# Nanobody Contacts on a Helical Site of a Thiamine Phosphate Synthase/TenI Domain Protein

## Sequences and target site

Target, thiamine phosphate synthase/TenI domain-containing protein: MTMKLVILTKSTFFVEEDNILATLFNEGMENLHVYKPGASSLYLERLLSLLPEEHHSKITIHNHYHLKNEFHLAGIHIDNDKATYPSGYKGSIGRSCTDLTTLKKLKKKSDYVFLGNIFDSIEFKEKKSNFNIKQLEEASYQGLIDKHVFAFGGMNIEHAKIVRQLGFGGIVICGDLWQHFDIHRQTDFKTILTHFEKLHKTIS

Starting nanobody: DVQLVESGGGLVQPGGSLRLSCAASESISSILLLAWYRQGPGEQRELVAVILSSGSTNYADSVKGRFTISRDNAKNMVYLLMSNLRPEDTAVYYCNRFKDQPWGQGTQVTVSS

Here is the predicted structure of the unmutated complex.
């Protein structure tokens, strides 16, 4: 009955990010998705180099897929249909899905699929849920939502009960965690770490 | 965690009826999918009926038209009304959240001539 907890980074790099991520790993973070759209390979490589090598196998990247093998990462995640990845790639592949009608097809191509937005976004207020509860319940009953499908979009700690009941294999947290870190007021990481511990205990 | 306790089973003749009950230890209003399962002698447990939070229902082909699942959120009860019972309906019947663990003791239904 254990769901995977996936932490998705903020879309931009920021001061102390490497230190916070390293601390989260030490506190039991097992699945980090580094999501930096538009970032140069150099900046992504710098972030990965700052993180302890022992944690690289817990990291999935959303671009610059050549870095997966260079850093011995967990895998790659493909956010759009037109993205290409190296021929002969044998590692883990995740994909994103916003439409229940295509979910079955994407599941066949992927080790897991992010389905979203399940709820209205905390981080991006204009991003709305793509689904109502009846659609999600029917998809759960039909077996379309299963352990290979992770709930994405608008996730917070209170949603864990609903997400678990629907049969998702994991939950993707972004804004619910990162709202507890204020770059302009930070003096320590207590608030974000306290919230992470709650997430980890509730979800895992 | 909610506990679900089954009752209402018994011995019945073919063509007879029974109503199974499932009492919850706490509110079921927040539970999305509730289900009845059954396990016959030497068989794997199989899904019999599901009721969604919307009230929509789904049934195994073998029981369609004969069984009716319902939920009463005010009383914290789930029911399975079984009619026109057949010997092949003989099983231990279990109530649970859809695809959840652990299982209760169940309630035995025996249909014999």
């Amino acid at each position: 009955m254990t769901m995977k907890l996936v932490i998705l980074t903020k879309s931009t790099f920021f001061v102390e990010e490497d230190n916070i991520l390293a601390t989260l790993f030490n506190e039991g973070m097992e699945n980090l998705h580094v999501y930096k759209p538009g970032a140069s390979s150099l900046y992504l490589e710098r972030l990965l180099s700052l993180l302890p090598e022992e944690h690289h196998s817990k990291i999935t990247i959303h671009n610059h897929y050549h870095l997966k093998n260079e850093f011995h990462l967990a895998g790659i995640h493909i956010d759009n249909d037109k993205a290409t990845y190296p021929s002969g790639y044998k590692g883990s592949i995740g994909r994103s899905c916003t439409d229940l009608t295509t979910l079955k097809k994407l599941k066949k191509k992927s080790d897991y699929v992010f389905l979203g937005n399940i709820f209205d976004s905390i981080e991006f207020k204009e991003k709305k849920s793509n689904f109502n509860i009846k659609q999600l319940e029917e998809a759960s009953y039909q077996g379309l939502i299963d352990k290979h499908v992770f709930a994405f979009g608008g996730m917070n700690i209170e949603h864990a009960k609903i997400v678990r009941q629907l049969g998702f294999g994991g939950i993707v947290i972004c804004g619910d965690l990162w709202q507890h870190f204020d770059i302009h007021r930070q003096t320590d990481f207590k608030t974000i770490l306290t919230h992470f511990e709650k997430l980890h205990k509730t979800i895992s | 965690d909610v506990q679900l306790v089954e009752s209402g089973g018994g011995l019945v003749q073919p063509g007879g009826s029974l109503r199974l009950s499932c009492a919850a230890s706490e509110s079921i209003s927040s539970i999305l999918l509730l289900a009845w399962y059954r396990q016959g002698p030497g068989e794997q447990r199989e899904l019999v009926a599901v009721i969604l939070s919307s009230g929509s229902t789904n049934y195994a082909d073998s029981v369609k038209g004969r069984f009716t699942i319902s939920r009463d959120n005010a009383k914290n009860m789930v029911y399975l009304l079984m009619s026109n019972l057949r010997p092949e309906d003989t099983a231990v019947y279990y109530c649970n959240r859809f695809k959840d663990q652990p299982w209760g003791q169940g309630t035995q239904v025996t249909v014999s001539s």

Residues were numbered sequentially along each chain, not by an antibody scheme. Structures and binding effects alike were computed with a model; nothing was measured.

The site on the target was mostly helical. One helix supplied Ile133, Lys134, Glu137, Glu138, Ser140 and Tyr141, and another supplied Ile162, Gln165 and Leu166. Met1, Gly143 and Ile145 lay in nearby loops. The surface was therefore mixed, with an aromatic ring, greasy patches, two acids and a lysine close together.

In the starting model, the nanobody's CDR1 lay over both helices. The backbones of Ser30 and Leu32 each hydrogen-bonded to target Gln165, while the side chains of Leu32 and Leu33 covered greasy and acidic positions. In CDR2, Val50 and Asn58 rested against Tyr141, Leu52 against Glu137 and Glu138, and Ser53 hydrogen-bonded to Glu137 through both backbone and side chain. Phe98 in CDR3 also packed against Tyr141.

## CDR2 and CDR3 around Tyr141

The first mutant combined L52I in CDR2 with F98W in CDR3. Leu52 had packed against target Glu137 and Glu138, and Phe98 against target Tyr141. If both mutations were applied to the binder, binding was predicted to go down, so the parent sequence stayed as it was. Neither new side chain was placed reliably, which left no contacts to compare. The larger tryptophan ring may have fitted poorly beside Tyr141, but the effects of the two mutations could not be separated.

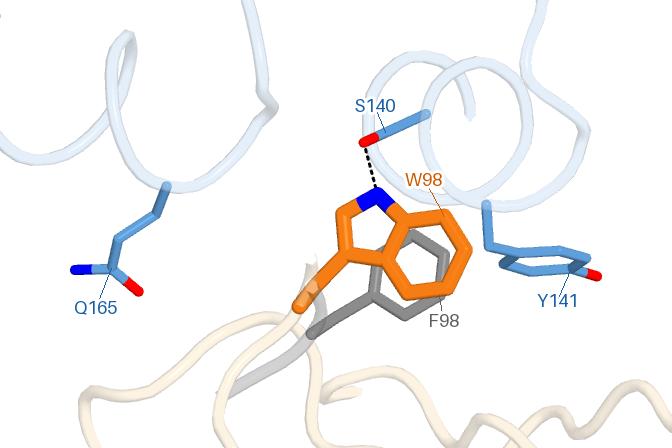
Close-up of F98W, with the old side chain in gray, the new one in orange and target residues Ser140, Tyr141 and Gln165 in blue. Each close-up shows one of several predicted models, with close polar atoms joined by dashes; the text goes by what most predictions agree on, which may be fewer bonds.

The next mutant carried N58I in CDR2 and Q101G in CDR3. Asn58 had packed against target Tyr141, whereas Gln101 had no steady contact with the target. Assuming the binder acquired this pair, the complex was predicted to be far less stable, and the parent sequence was kept. The model could not settle the position of either replacement. Isoleucine cannot offer the polar group that asparagine has, which may have mattered near the acidic Glu138, though Q101G could have contributed too.

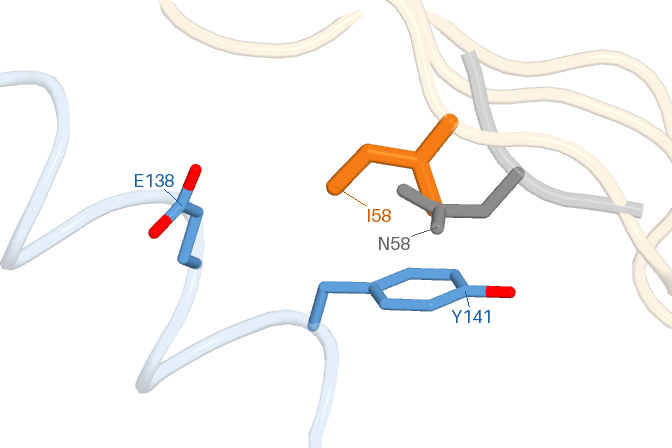
Close-up of N58I, with target residues Glu138 and Tyr141.

N58D was then paired with D100L in CDR3. Asn58 still packed against target Tyr141, and Asp100 only grazed target Met1. In this model, the two mutations appeared to leave the binder much worse at binding the target, and neither was carried forward. Again the new contacts were too uncertain to read. A plausible contribution came from charge, since Asp58 would have put a negative group near the target's negative Glu138; the share due to D100L was unknown.

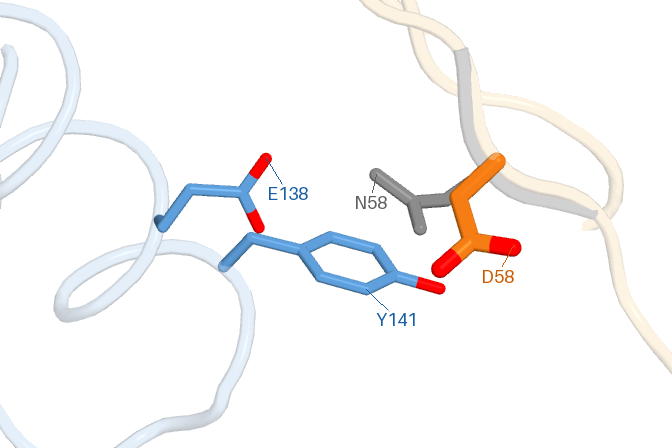
Close-up of N58D laid onto the earlier design's pose, with target residues Glu138 and Tyr141.

## CDR1 and CDR2 beside the two helices

I31P in CDR1 was combined with Y59N in CDR2. Both original residues were peripheral, Ile31 lightly touching target Gln165 and Tyr59 lightly touching target Tyr141. With these mutations applied, binding was predicted to go down sharply, and the parent sequence did not change. No dependable contacts emerged for the mutant. Proline restricts the backbone, and Ile31 sat between two residues whose backbones bonded to Gln165, so a disturbed loop was one possible cause. Y59N remained a second.

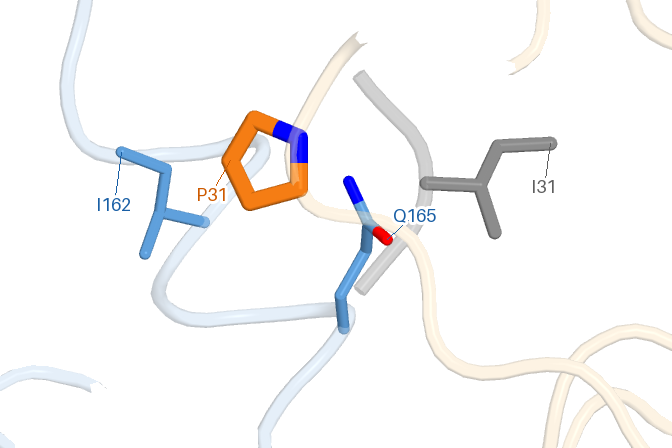
Close-up of I31P laid onto the earlier design's pose, with target residues Ile162 and Gln165.

L33D was a single mutation in CDR1. Leu33 had packed against target Glu137 and Tyr141. Assuming the binder acquired L33D, the complex with the target was predicted to be much less stable, and Leu33 was retained. The model offered no firm placement for Asp33. The likely problem was a charged group in a spot that had been filled by a greasy side chain.

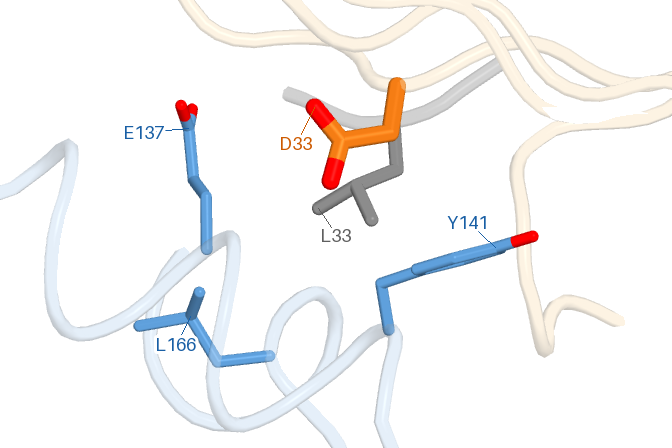
Close-up of L33D, with target residues Glu137, Tyr141 and Leu166.

N58R returned to the CDR2 position where Asn58 packed against target Tyr141. In this model, N58R appeared to leave the binder far better at binding the target, and the mutation entered the parent sequence. Arg58 kept the packing against Tyr141 and added a salt bridge with target Glu138, while Leu52 lost its own contact with Glu138. The attraction between opposite charges, gained without giving up Tyr141, probably accounted for much of the predicted improvement.

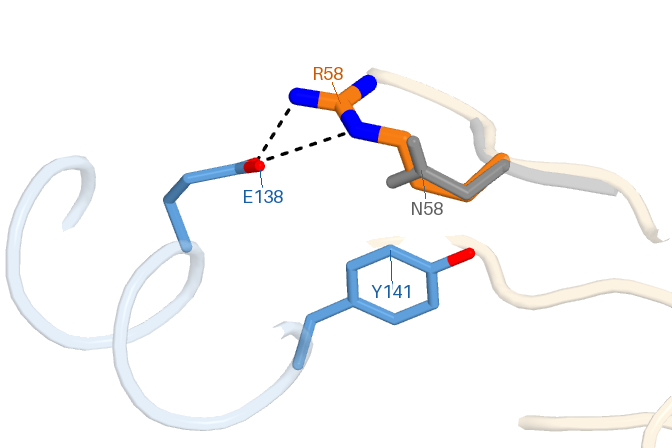
Close-up of N58R, with target residues Glu138 and Tyr141.

## CDR1, CDR3 and the Glu137 surface

With Arg58 in place, the next mutant joined S30D in CDR1 to K99R in CDR3. Ser30 met target Gln165 through its backbone, and Lys99 lay loosely near target Met1, Ser140 and Gly143. If both mutations were applied, binding was predicted to stay flat, and neither was adopted. Asp30 kept the backbone hydrogen bond. Arg99 made only light contacts, now with Ser140, Tyr141, Gln142, Gly143 and Ile145, and Leu33 regained packing against Tyr141. Swapping one positive side chain for another at a loose edge was a mild change, consistent with the result.

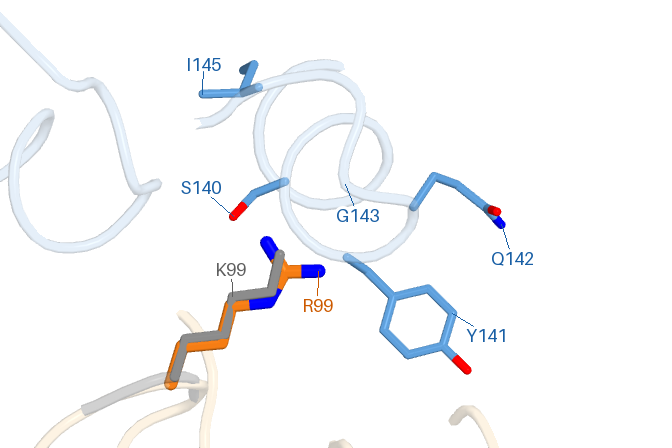
Close-up of K99R, with target residues Ser140, Tyr141, Gln142, Gly143 and Ile145.

L33R placed a positive charge where Leu33 packed against target Glu137. Assuming the binder acquired L33R, the complex was predicted to be far less stable, so leucine remained. The new side chain had no reliable position. An acid lay within reach, yet its presence did not rescue the mutant in the prediction. As with L33D, the position seemed to need a greasy group more than a charge of either sign.

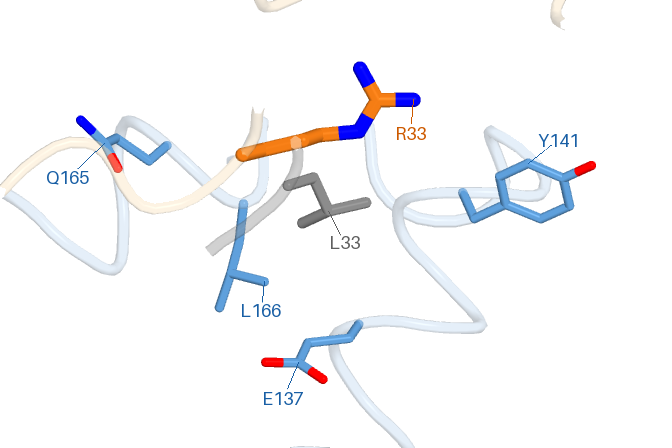
Close-up of L33R, with target residues Glu137, Tyr141, Gln165 and Leu166.

S53Y changed a small CDR2 residue that hydrogen-bonded to target Glu137 through both its backbone and its side chain. In this model, S53Y appeared to leave the binder much worse at binding the target, and Ser53 was kept. Tyr53 preserved the backbone bond but not the side-chain one, and nearby Leu32 lost its packing against target Ile133 and Glu137. Tyrosine's bulk probably crowded a place suited to a small residue.

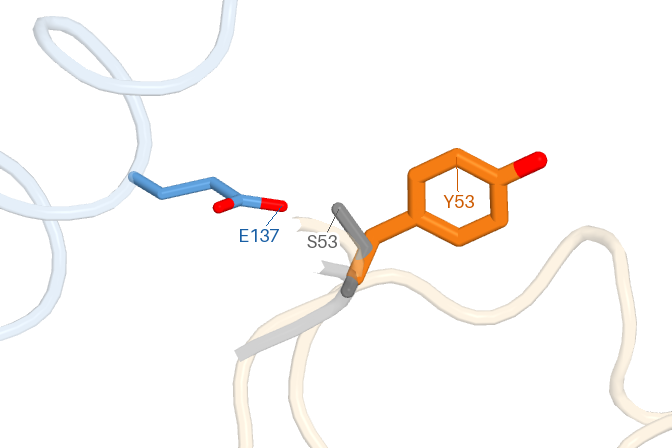
Close-up of S53Y, with target residue Glu137.

## CDR1 and the CDR2 tip facing Lys134

L32I in CDR1 was combined with S54H in CDR2. Leu32 had packed against target Ile133, Glu137, Gln165 and Leu166 while its backbone bonded to Gln165; Ser54 had sat lightly near target Lys134 and Glu137. With the pair applied, binding was predicted to go down, and the parent sequence was unchanged. Ile32 kept the backbone bond but exchanged Ile133 for Ile162. His54 packed against Lys134 and hydrogen-bonded to Glu137. In return, Leu33 lost its packing against Glu137, and Ser53 lost its backbone bond there. The new contacts may simply not have repaid those losses, and neither mutation could be singled out.

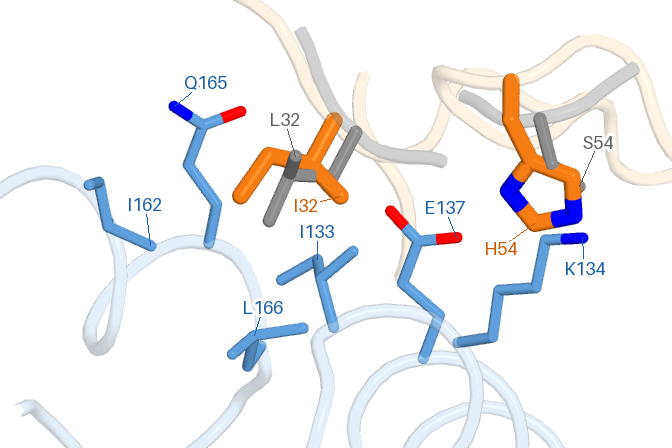
Close-up of L32I and S54H, with target residues Ile133, Lys134, Glu137, Ile162, Gln165 and Leu166.

S30Y tested a large aromatic side chain at the CDR1 position whose backbone bonded to target Gln165. Assuming the binder acquired S30Y, the complex was predicted to be about as stable as before, and Ser30 stayed. The backbone bond persisted and the tyrosine ring found no contact of its own, which fitted a side chain that played little part.

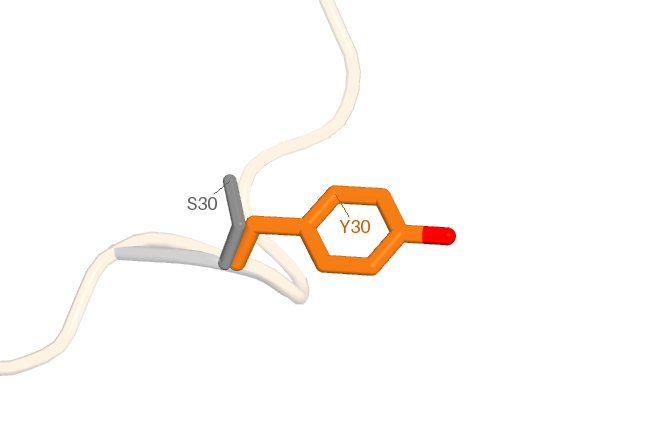
Close-up of S30Y, where no target residue was near enough to be drawn.

L52F in CDR2 was then joined with K99R in CDR3. In the parent sequence, Leu52 packed against target Glu137, and Lys99 hovered near target Met1, Ser140 and Gly143. In this model, the pair appeared to leave the binder better at binding the target, and both mutations were carried forward. Phe52 reached Glu137, Glu138 and Tyr141, whereas Arg99 again touched its surroundings only lightly. The broader aromatic surface of Phe52 was the likelier source of the gain, since K99R had accompanied a flat result earlier, but that earlier mutant also carried S30D, so the credit stayed uncertain.

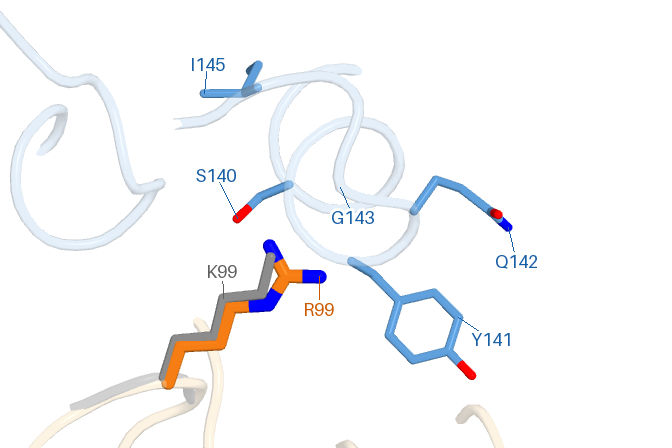
Close-up of K99R, with target residues Ser140, Tyr141, Gln142, Gly143 and Ile145.

S54D was introduced into this updated parent sequence. Ser54 had made only slight contact with target Lys134 and Glu137. If S54D was applied to the binder, binding was predicted to go up, and the mutation was kept. Asp54 packed against Lys134 and formed a salt bridge with it, and Phe52 gained packing on the same lysine. One less favorable feature appeared as well, with the binder's Arg58 now close to the like-charged Lys134. The new attraction between opposite charges probably outweighed it.

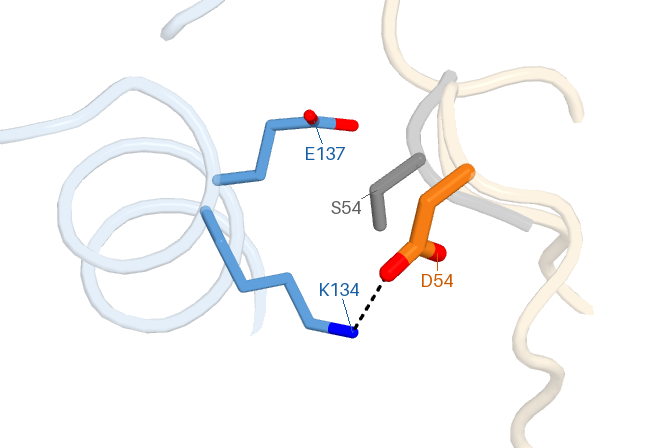
Close-up of S54D, with target residues Lys134 and Glu137.

## CDR3 and the outer edge of CDR1

S53T in CDR2 was paired with R99Y in CDR3. Ser53 made its two kinds of hydrogen bond to target Glu137, and Arg99 lay loosely near target Ser140, Tyr141, Gly143 and Ile145. Assuming the binder acquired both, the complex was predicted to be far less stable, and the parent sequence stayed. On contacts alone this was surprising. Thr53 kept both hydrogen bonds and added packing on Glu137, while the side chain of Tyr99 hydrogen-bonded to the backbone of Ser140 and Ile145 and packed against Ser140, Leu166 and Gly167. Only Leu32's packing on Glu137 was lost. The contacts did not explain so large a predicted drop.

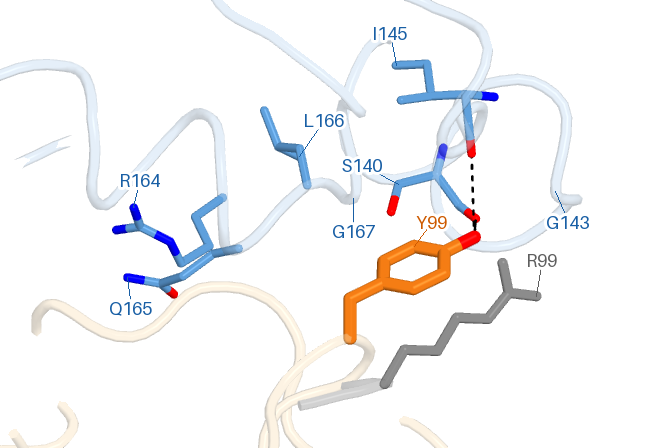
Close-up of R99Y, with target residues Ser140, Gly143, Ile145, Arg164, Gln165, Leu166 and Gly167.

F98L replaced the CDR3 aromatic residue that packed against target Tyr141. In this model, F98L appeared to leave the binder no better or worse at binding the target, and Phe98 was retained. Leu98 still packed against Tyr141, which suggested that a greasy side chain was sufficient there and an aromatic ring was not essential.

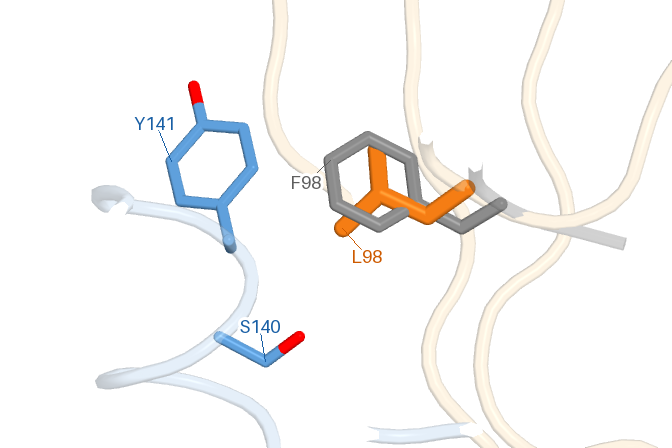
Close-up of F98L, with target residues Ser140 and Tyr141.

L33K revisited the CDR1 leucine that packed against target Glu137. With L33K applied, binding was predicted to go down sharply, and leucine was kept. Lys33 could not be placed with confidence. Once more, a charged side chain seemed a poor substitute for a greasy one, even beside an acid of opposite charge.

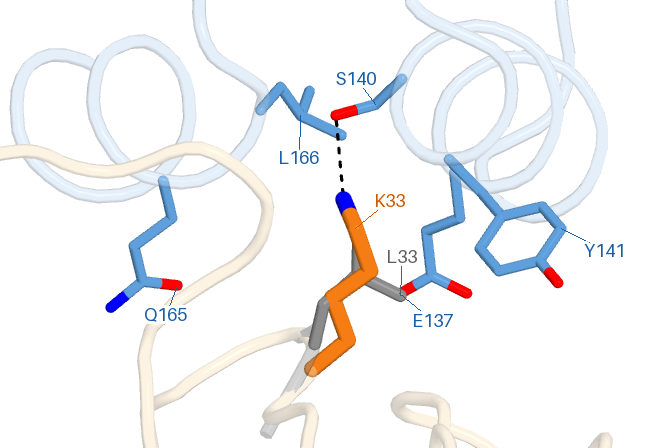
Close-up of L33K, with target residues Glu137, Ser140, Tyr141, Gln165 and Leu166.

S30E put a negative charge at the CDR1 position whose backbone bonded to target Gln165. Assuming the binder acquired S30E, the complex was predicted to be about as stable as before, so serine remained. The backbone bond was unchanged and the glutamate made no target contact, which would explain the lack of effect.

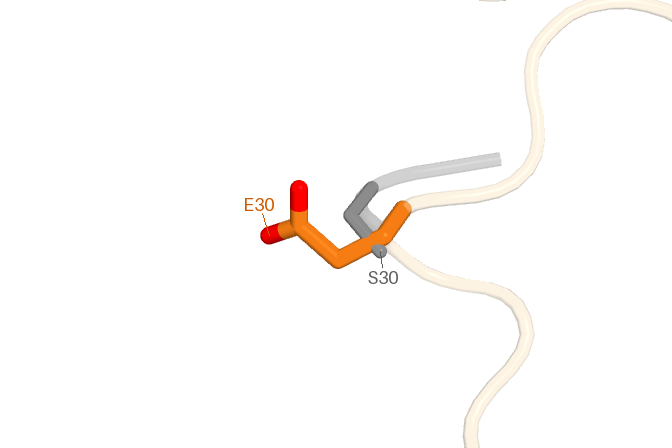
Close-up of S30E, where no target residue was near enough to be drawn.

S30R placed the opposite charge at the same position, where Ser30 again contributed its backbone bond to target Gln165. In this model, S30R appeared to leave the binder no better or worse at binding the target, and it was not adopted. The backbone bond survived here too, and the long arginine side chain gained nothing, as expected if it pointed to no useful partner.

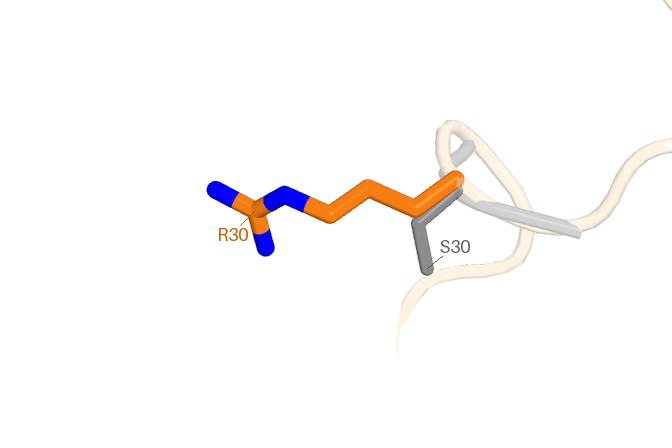
Close-up of S30R, where no target residue was near enough to be drawn.

## The assembled interface

The best design overall was the parent sequence reached with S54D. It differed from the starting nanobody by N58R, L52F, K99R and S54D, and it was predicted to bind far better than the start.

Final nanobody: DVQLVESGGGLVQPGGSLRLSCAASESISSILLLAWYRQGPGEQRELVAVIFSDGSTRYADSVKGRFTISRDNAKNMVYLLMSNLRPEDTAVYYCNRFRDQPWGQGTQVTVSS

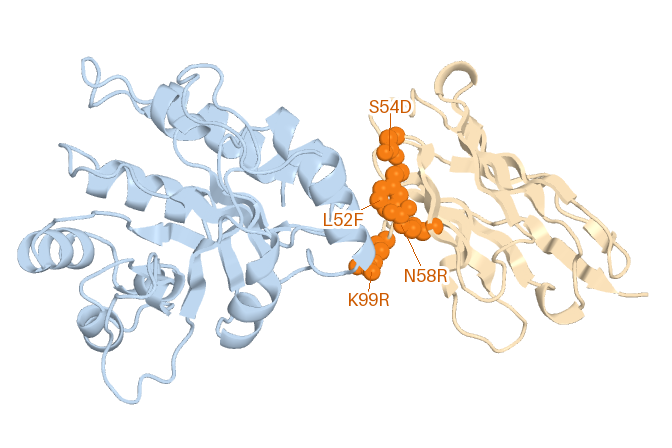
The whole final complex, with the target in pale blue, the binder in pale orange and the side chains that differ from the start as orange spheres.

## What this target wants from a binder

The predictions favored a CDR2 that matched the target's charges. Position 58 needed a positive side chain that could pair with Glu138 while resting on Tyr141; arginine did both, whereas the mutants with isoleucine or aspartate there fared badly, each alongside a second mutation. Position 54 favored aspartate, which paired with Lys134. Histidine there came with L32I and was not supported. At position 52, a broad greasy side chain such as phenylalanine looked favorable, though it arrived together with K99R.

Leu33 was best left alone, because aspartate, arginine and lysine were all predicted to be highly damaging. A nearby acid was thus no guarantee that a basic residue would help. Ser53 also deserved caution: tyrosine was strongly disfavored, and threonine failed in company with R99Y for reasons the contacts did not reveal. Leu32 was worth keeping for its packing and its backbone bond to Gln165, although its only replacement was tested alongside S54H.

Other positions were more forgiving. Position 30 worked through its backbone, and changes to its side chain made little predicted difference. Position 98 needed a greasy contact with Tyr141, which either phenylalanine or leucine supplied; tryptophan was tried only with L52I, and that pair did worse. The predictions therefore favored placing charges opposite Glu138 and Lys134, keeping greasy side chains at 33 and 98, and avoiding bulk at 53.